Sequence edits to a minibinder against polyhydroxyalkanoic acid synthase

The target was polyhydroxyalkanoic acid synthase from Hyphomicrobiales, possibly a single domain of it.

Target sequence: MSRNITLSFPHGMTAPEAQQKADAGIRKVFTQYQDKLSSHDIRWTGSHADISVGALGQSLSGTLDIDATNAVVTVALPWLLAPLADKIEGFLKNQGQILLEKK

Starting binder sequence: SPPTAAEYRRQARVLRASYFILRRLDPDSSTREFFREMRREAAREPGREAYLRMVDGIEAEADPGTLARPRVRFLEFFPN

A model of the two together, with the target as the first chain:
Amino acid sequence: MSRNITLSFPHGMTAPEAQQKADAGIRKVFTQYQDKLSSHDIRWTGSHADISVGALGQSLSGTLDIDATNAVVTVALPWLLAPLADKIEGFLKNQGQILLEKK
Amino acid sequence: SPPTAAEYRRQARVLRASYFILRRLDPDSSTREFFREMRREAAREPGREAYLRMVDGIEAEADPGTLARPRVRFLEFFPN
């Protein structure tokens, strides 16, 4: 079983602008943590992204969906990471607010 | 069905890493609560008997007195 995290960030810009910022921000995080990641990928289909990272011999996956008003992030956590869920959620909230929210 | 020996070892490494990451991020967190939560999660997995043994073994290693014991102990929780 996995625990799912879902977060929504109102972005206050155009959807293409939000997508550009999200892509740049995610790639910046990949670069910042690259020595701790065995793999990382982000693949866009329109305004939808499939995101994956490998770390600690574990693969983590998530999605990002950008519409006219919100960016919606989902992350599926394997059971082995369940105790970290609140810390991971807090990290994602902070990153999304910095990156996408204008205030 | 139970995990293969290779998958068991991989997942045990992830569980141990999760413990140390949480303790580093939140040193005041409860070791007892961490392992109680891990047991709840393990009980929902296919092959739960193996995973419950894994959690018990890693808890024994997380005890400060247990950390002085041989690493062979960690490996003894493999099903094979």
């Amino acid at each position: 079983m996995s625990r799912n995290i879902t977060l929504s960030f109102p972005h206050g810009m155009t959807a293409p602008e939000a997508q550009q910022k999200a892509d740049a921000g995610i790639r910046k995080v990949f670069t910042q943590y690259q020595d701790k990641l065995s793999s990382h990928d982000i693949r866009w289909t329109g305004s939808h992204a499939d995101i994956s990272v490998g770390a600690l011999g574990q693969s983590l996956s998530g999605t990002l969906d950008i519409d006219a008003t919100n960016a919606v992030v989902t992350v599926a956590l394997p059971w082995l990471l369940a105790p970290l869920a609140d810390k991971i959620e807090g990290f994602l909230k902070n990153q999304g607010q910095i990156l996408l929210e204008k205030k | 069905s139970p995990p293969t020996a290779a998958e068991y070892r991989r997942q045990a490494r992830v569980l141990r890493a999760s413990y140390f990451i949480l303790r580093r991020l939140d040193p005041d967190s409860s070791t007892r609560e961490f392992f109680r939560e891990m047991r709840r999660e393990a009980a929902r997995e296919p092959g739960r008997e193996a995973y419950l043994r894994m959690v018990d073994g890693i808890e024994a290693e997380a005890d400060p007195g247990t950390l002085a014991r041989p690493r062979v102990r960690f490996l003894e929780f493999f099903p094979n």

All structures and binding outcomes described here came from computational prediction, and none was measured.

The first mutant carried Q11L and L25R in binder helix 1 and E37F in helix 2. Q11 had rested against target L80 and L25 against target K87, while E37 had touched target P83 and formed a salt bridge with target R3. The mutant ranked far worse than the starting design. No reliable binding mode emerged. Phenylalanine cannot form that salt bridge, and arginine may have been repelled by target K87, but neither effect was isolated.

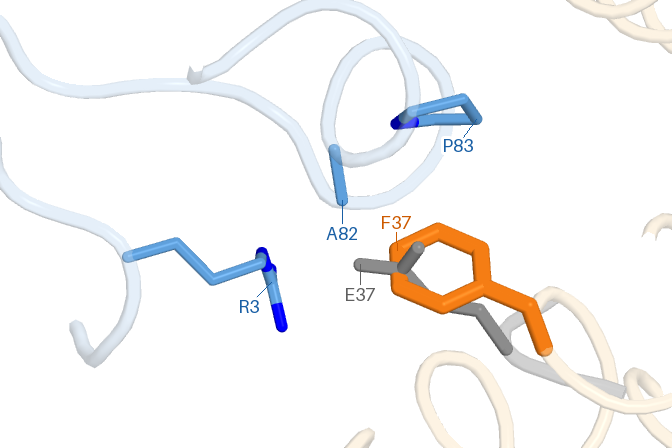
E37F near target R3, A82 and P83, with the old side chain in gray, the new one in orange and target residues in blue. These views use one predicted model apiece and draw its polar contacts as dashes; only those that persist from model to model count as bonds in the text.

The second mutant paired Q11L, again beside target L80, with R73K at a loop position that had made no consistent contact. Predicted affinity was far lower than for the start, and the complex was again unresolved. Q11L was common to both mutants, suggesting that a leucine neighbor did not make this position suitable for a nonpolar residue.

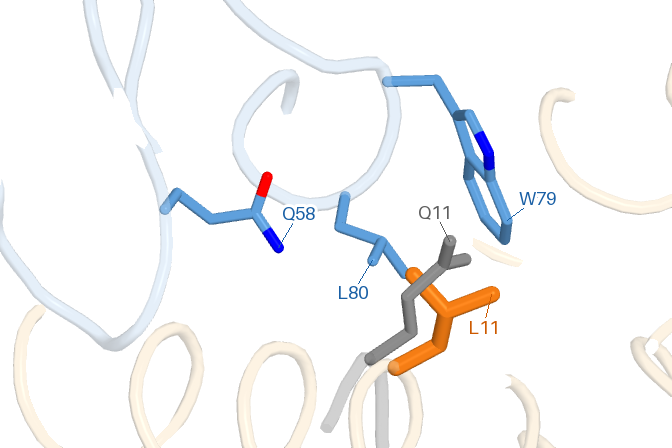
Q11L near target Q58, W79 and L80.

Q11I was next combined with L15D and E45P. Like Q11, L15 had faced target L80, though only grazing it, and loop residue E45 had lain against target W79 and hydrogen-bonded to the backbone of target M1. This set was predicted to be strongly deleterious and gave no dependable placement. A charge beside target L80, a proline constraining the loop and the loss of glutamine were all plausible causes.

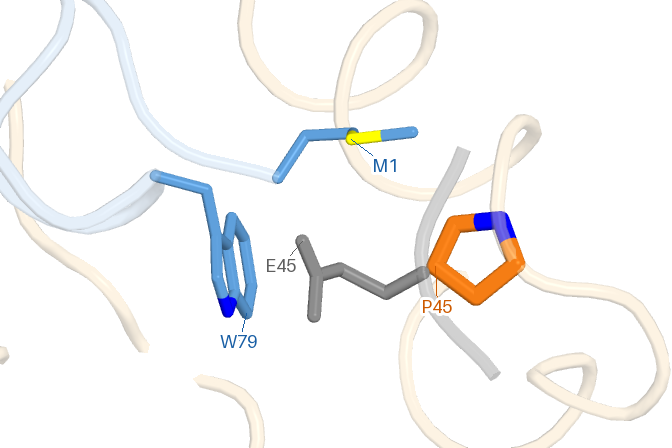
E45P near target M1 and W79, with the mutant laid onto the earlier design's pose.

Another mutant carried V14T, L22K, G47K and R73K. In helix 1, V14 had touched target Q58 and L80, and L22 target L84 and K87; the two loop positions had no regular partners. It scored far above the start and became the best design so far. T14 kept the valine's contacts and added hydrogen bonds to target Q58 and the backbone of target L56, while K22 bonded to the backbone of target P83. Binder Q11 also gained a hydrogen bond to target Q58, although R10 lost its bond to target G57 and D26 its salt bridge with target K87. Threonine adds a hydroxyl to a valine-like shape, which probably suited this partly polar patch, but the edits shared the credit. The presence of R73K here further implicated Q11L in the second mutant.

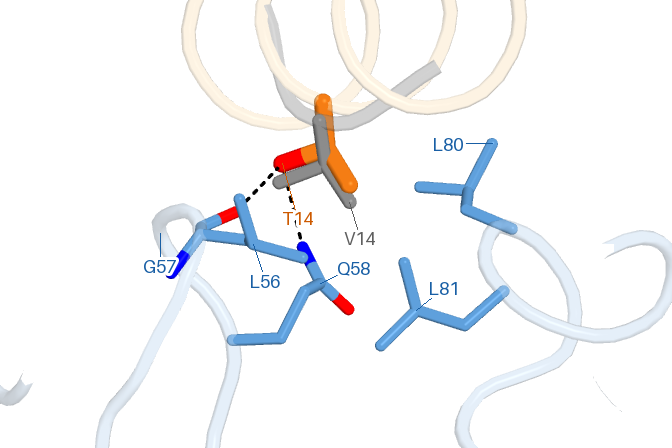
V14T near target L56, G57, Q58, L80 and L81.

R10E, L25E, F78D and P79V were then applied to that design. R10 had contacted target G57 and L25 target K87; in the binder's tail, F78 had no consistent partner and P79 brushed target K36. The mutant ranked worse than the best design so far. E10 hardly reached target G57, and E25 touched target K87 without forming a salt bridge. The added negative charges apparently brought nothing to offset the weakened packing.

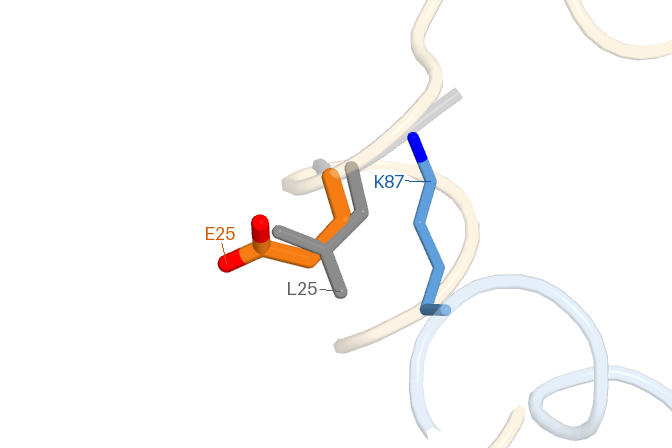
L25E beside target K87.

L25A and M38A shortened the side chains lying against target K87 and against target W79 and P83, respectively. Together they were predicted to be very harmful. A25 still touched target K87, but A38 only skimmed target W79, and binder I21, K22 and E37 each lost an interaction. Alanine was probably too small to fill the space beside the target's tryptophan and proline.

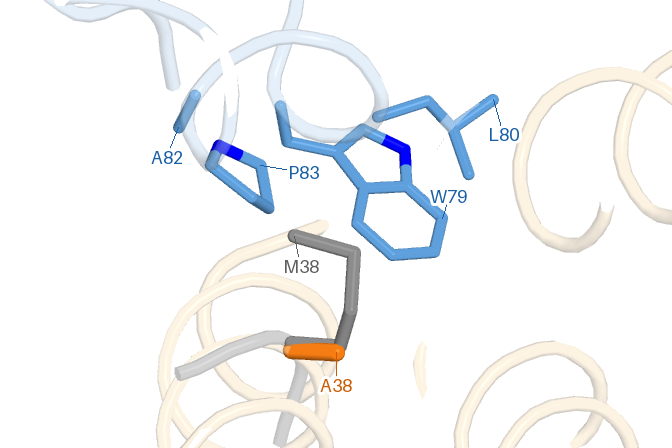
M38A near target W79, L80, A82 and P83.

The next mutant combined S18T, at a helix 1 serine hydrogen-bonded to the backbone of target L80, with F74G, at a loop residue without stable contacts. Its predicted affinity was higher, and it became the best design so far. T18 retained the hydrogen bond and added contacts with target P83 and L84, while G74 formed a backbone-to-backbone hydrogen bond with target K36. The extra methyl group may have improved packing, and glycine may have freed the loop to approach the target; either could explain the gain.

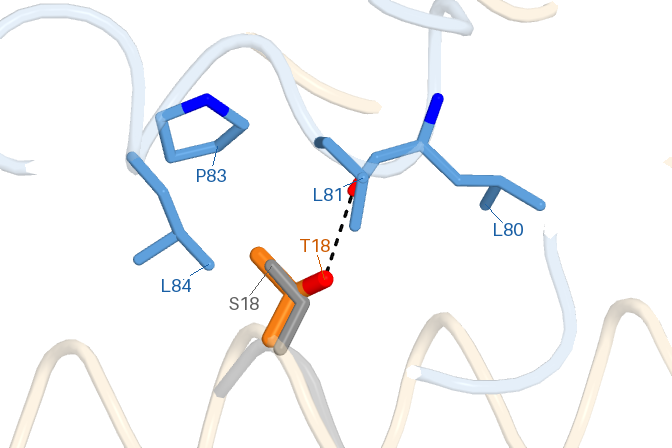
S18T near target L80, L81, P83 and L84.

R10F, Q11F and K73E replaced three residues that were by now hydrogen-bonded to the target: R10 to the G57 backbone, Q11 to Q58, and K73, through its own backbone, to the L56 backbone. Q11 also touched target L80, and K73 target K36 and L37. The mutant scored far below the best design so far. F11 stayed against target L80, but F10 made little contact and E73 disengaged. All of those hydrogen bonds disappeared, as did those of binder T14, suggesting that aromatic bulk could not replace the polar network around target L56 to Q58.

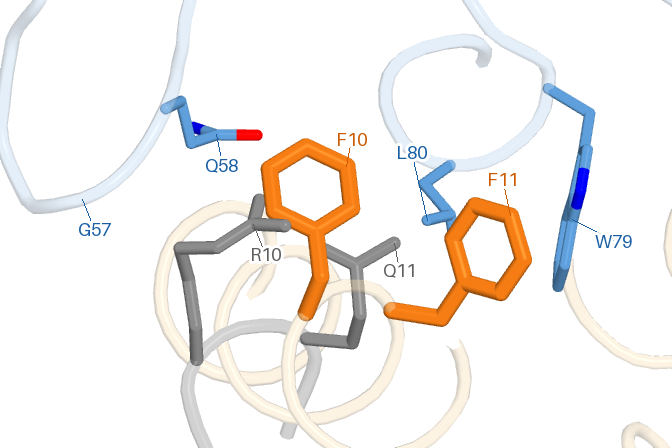
Q11F and R10F near target G57, Q58, W79 and L80.

K22R and E37K altered a lysine that now only brushed target P83 and L84 and a glutamate resting on target P83. The pair was predicted to be neutral and was not retained. R22 formed a salt bridge with target D86 and a hydrogen bond to the backbone of target P83, whereas K37 kept only marginal contact. Gain and loss may have cancelled, or the exposed salt bridge may have been worth little.

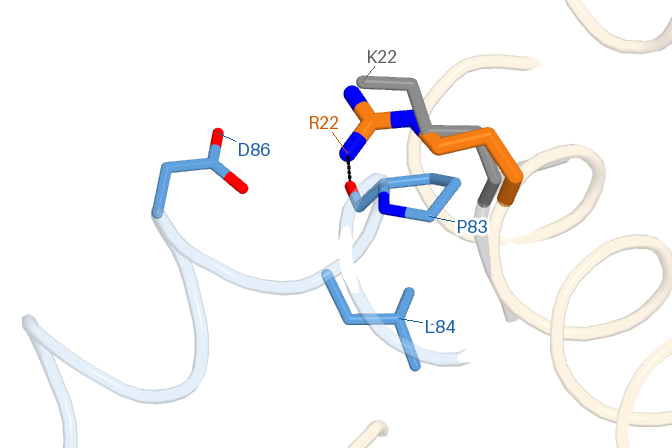
K22R near target P83, L84 and D86.

P64S, E76G and F77L followed. P64, in helix 3, had no regular target contact; in the tail, E76 had touched target K36, and F77 target Y33 and L37. This mutant ranked better and took over as the best design so far. S64 remained off the interface, G76 scarcely met target K36, and L77 lay against that lysine instead. The contacts did not explain the improvement, although a more flexible tail may have settled more easily.

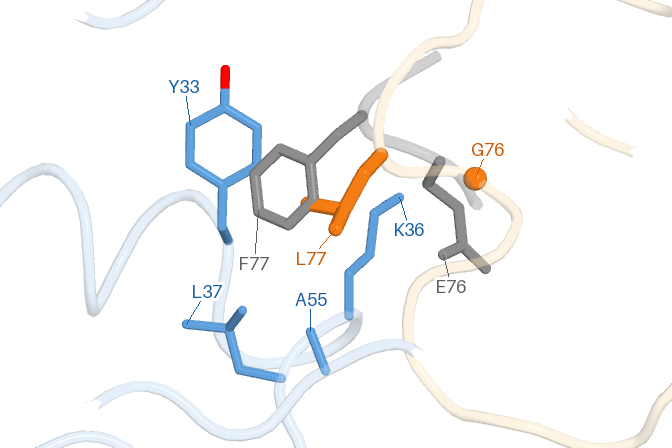
F77L and E76G near target Y33, K36, L37 and A55.

A further mutant carried L15A, F34Y and G76L, at positions that had leaned on target L80, leaned on target P83 and grazed target K36, respectively. Predicted affinity was lower than for the best design so far. A15 largely lost its contact, Y34 stayed against target P83, and L76 added no real packing. Reduced cover over target L80 was a possible cause, though other nonpolar contacts also shifted.

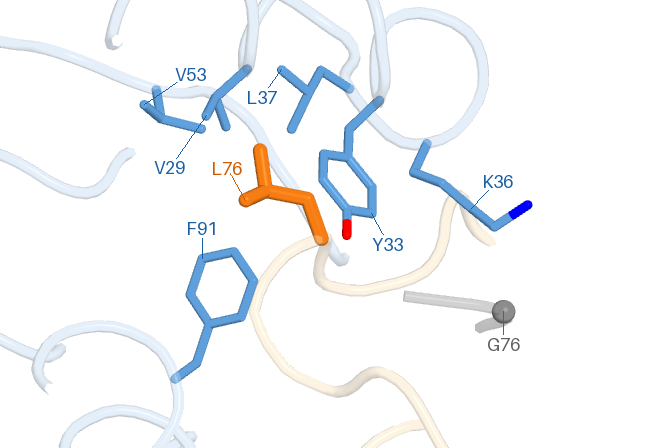
G76L near target V29, Y33, K36, L37, V53 and F91, with the old binder laid onto the new pose.

P3L and T4S changed two residues near the binder's N-terminus, neither in steady contact with the target. The mutant ranked about level with the best design so far and was not kept. Both new residues stayed off the interface, which probably explains the tolerance.

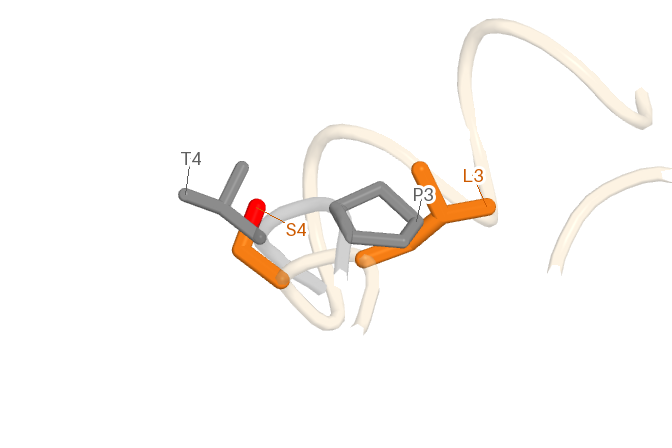
P3L and T4S, with no target residue close enough to be drawn.

T18R, E37V, E45Y and V72I were introduced together. T18 had bonded to the backbone of target L80 and touched target P83 and L84; E37, E45 and V72 had contacted target P83, W79 and L56, respectively. The combination was predicted to be strongly deleterious, and no trustworthy complex was obtained. Arginine may have been too large for a site that had accommodated serine and threonine, but the other edits could also have contributed.

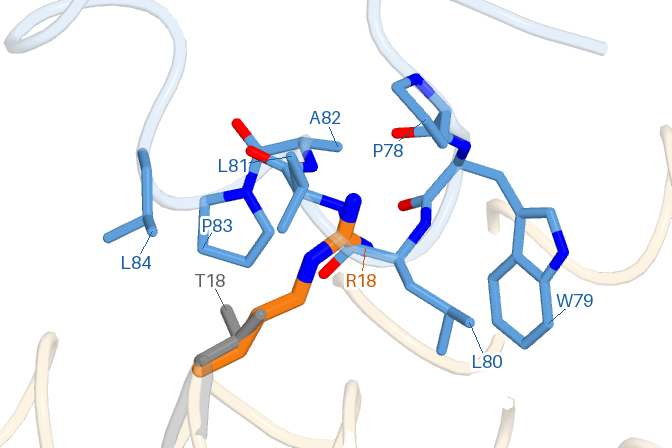
T18R near target P78 through L84, with the mutant laid onto the earlier design's pose.

In the following mutant, E37Y replaced the glutamate against target P83, L75I a leucine grazing target L56, and N80Y the unengaged terminal residue. The edits were predicted to be harmless but no help, and were set aside. Y37 covered target A82 as well as P83, while binder E41 lost its contact with target A82; I75 and Y80 added nothing. Packing seemed to have been redistributed without net benefit.

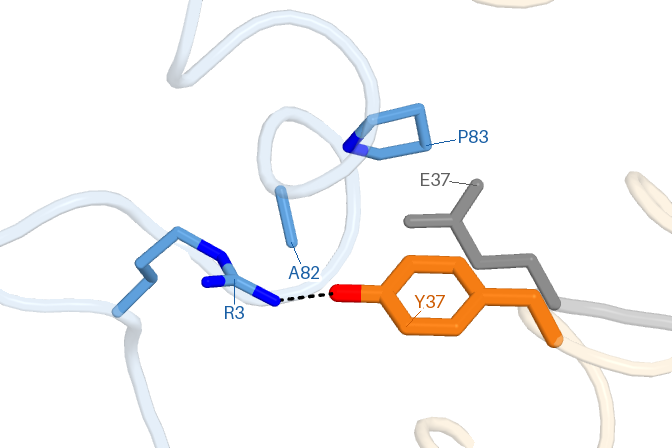
E37Y near target R3, A82 and P83.

F34Y and M38E, both at helix 2 residues lying against target P83, were combined with N80D at the free terminus. This mutant ranked far worse than the best design so far and could not be placed reliably. Since Y34 had preserved its contact in an earlier mutant, a charge at the nonpolar position 38 was the likelier cause, consistent with the result for the M38A-containing mutant.

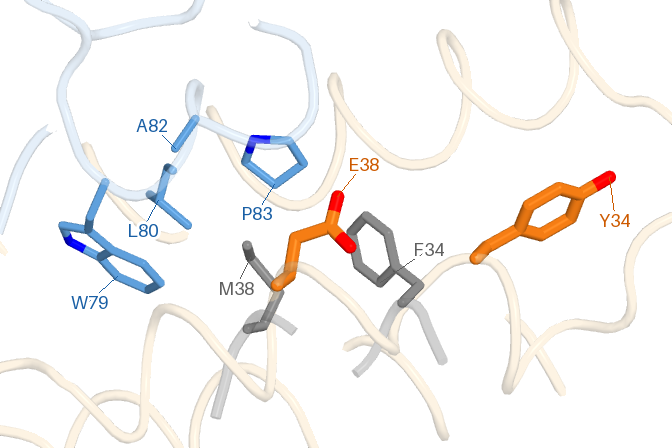
M38E and F34Y near target W79, L80, A82 and P83.

F34V, R44N and Y51F changed residues that had contacted target P83, brushed target M1 and rested on target W79, respectively. Predicted affinity was much lower. V34 and N44 no longer engaged the target, and although F51 remained against target W79, binder M54 lost that contact. Valine was probably too short to reach the proline, but a role for the missing tyrosine hydroxyl could not be excluded.

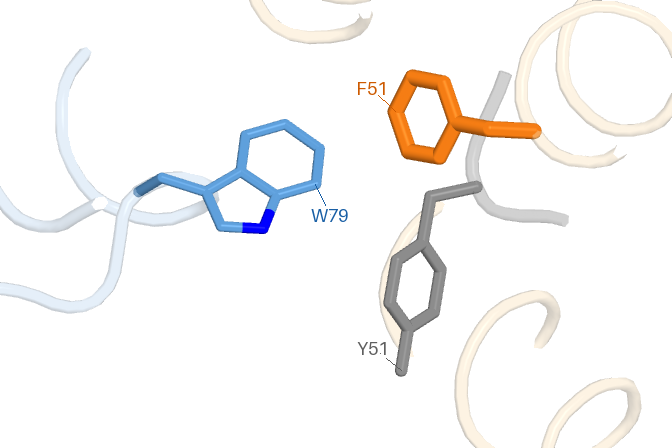
Y51F beside target W79.

T14F, A42E and E45W enlarged three interface residues. T14 had hydrogen-bonded to target L56 and Q58 and touched target L80, while A42 and E45 had lain against target W79. The mutant scored far below the best design so far, with no credible binding mode. Phenylalanine lacks threonine's hydroxyl and may not have fitted, and the other edits may have crowded the target's tryptophan.

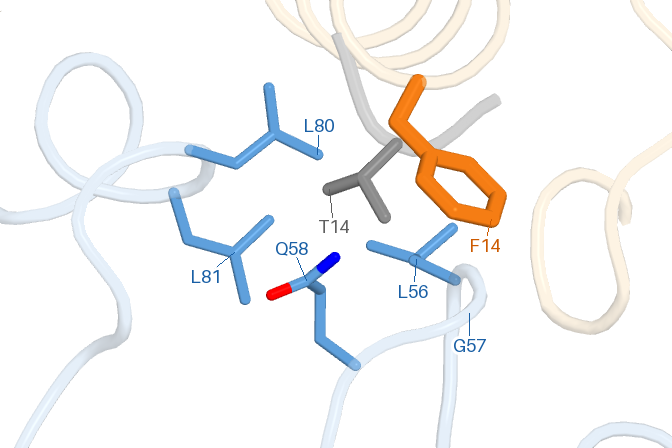
T14F near target L56, G57, Q58, L80 and L81.

The best design overall carried V14T, S18T, L22K, G47K, P64S, R73K, F74G, E76G and F77L. It ranked far better than the start, and its interface was predicted with confidence.

Final binder sequence: SPPTAAEYRRQARTLRATYFIKRRLDPDSSTREFFREMRREAAREPKREAYLRMVDGIEAEADSGTLARPRVKGLGLFPN

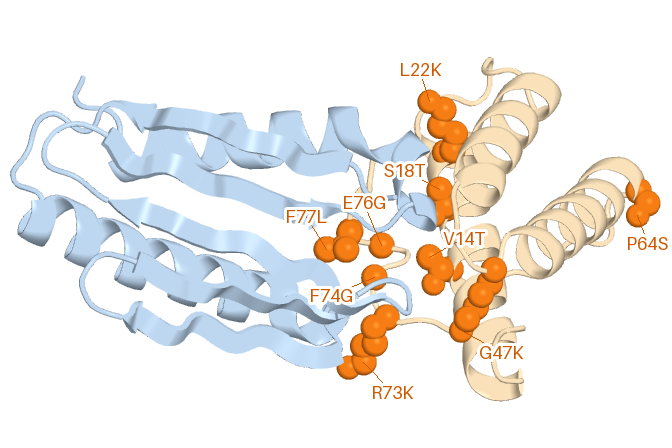
The final complex, with the target in pale blue, the binder in pale orange and side chains that differ from the start as orange spheres.

Although edits were never tested singly, the predictions favored a binder that met target L56 to Q58 with hydrogen-bonding side chains, namely R10, Q11 and T14, and placed another small hydroxyl residue, T18, against the backbone of target L80. They also favored nonpolar cover of target W79 to L84, supplied by binder L15, I21, F34, M38, A42, Y51 and M54, with L25 against target K87. A glycine-containing tail was preferred, in which K73 and G74 made backbone hydrogen bonds to target L56 and K36. Positions 3, 4, 22 and 37 accepted some substitutions without net gain. The predictions disfavored mutants with a nonpolar residue at 11, bulk at 14 or 18, a shortened side chain at 15, 34 or 38, or negative charge at 10, 15, 38 or 42.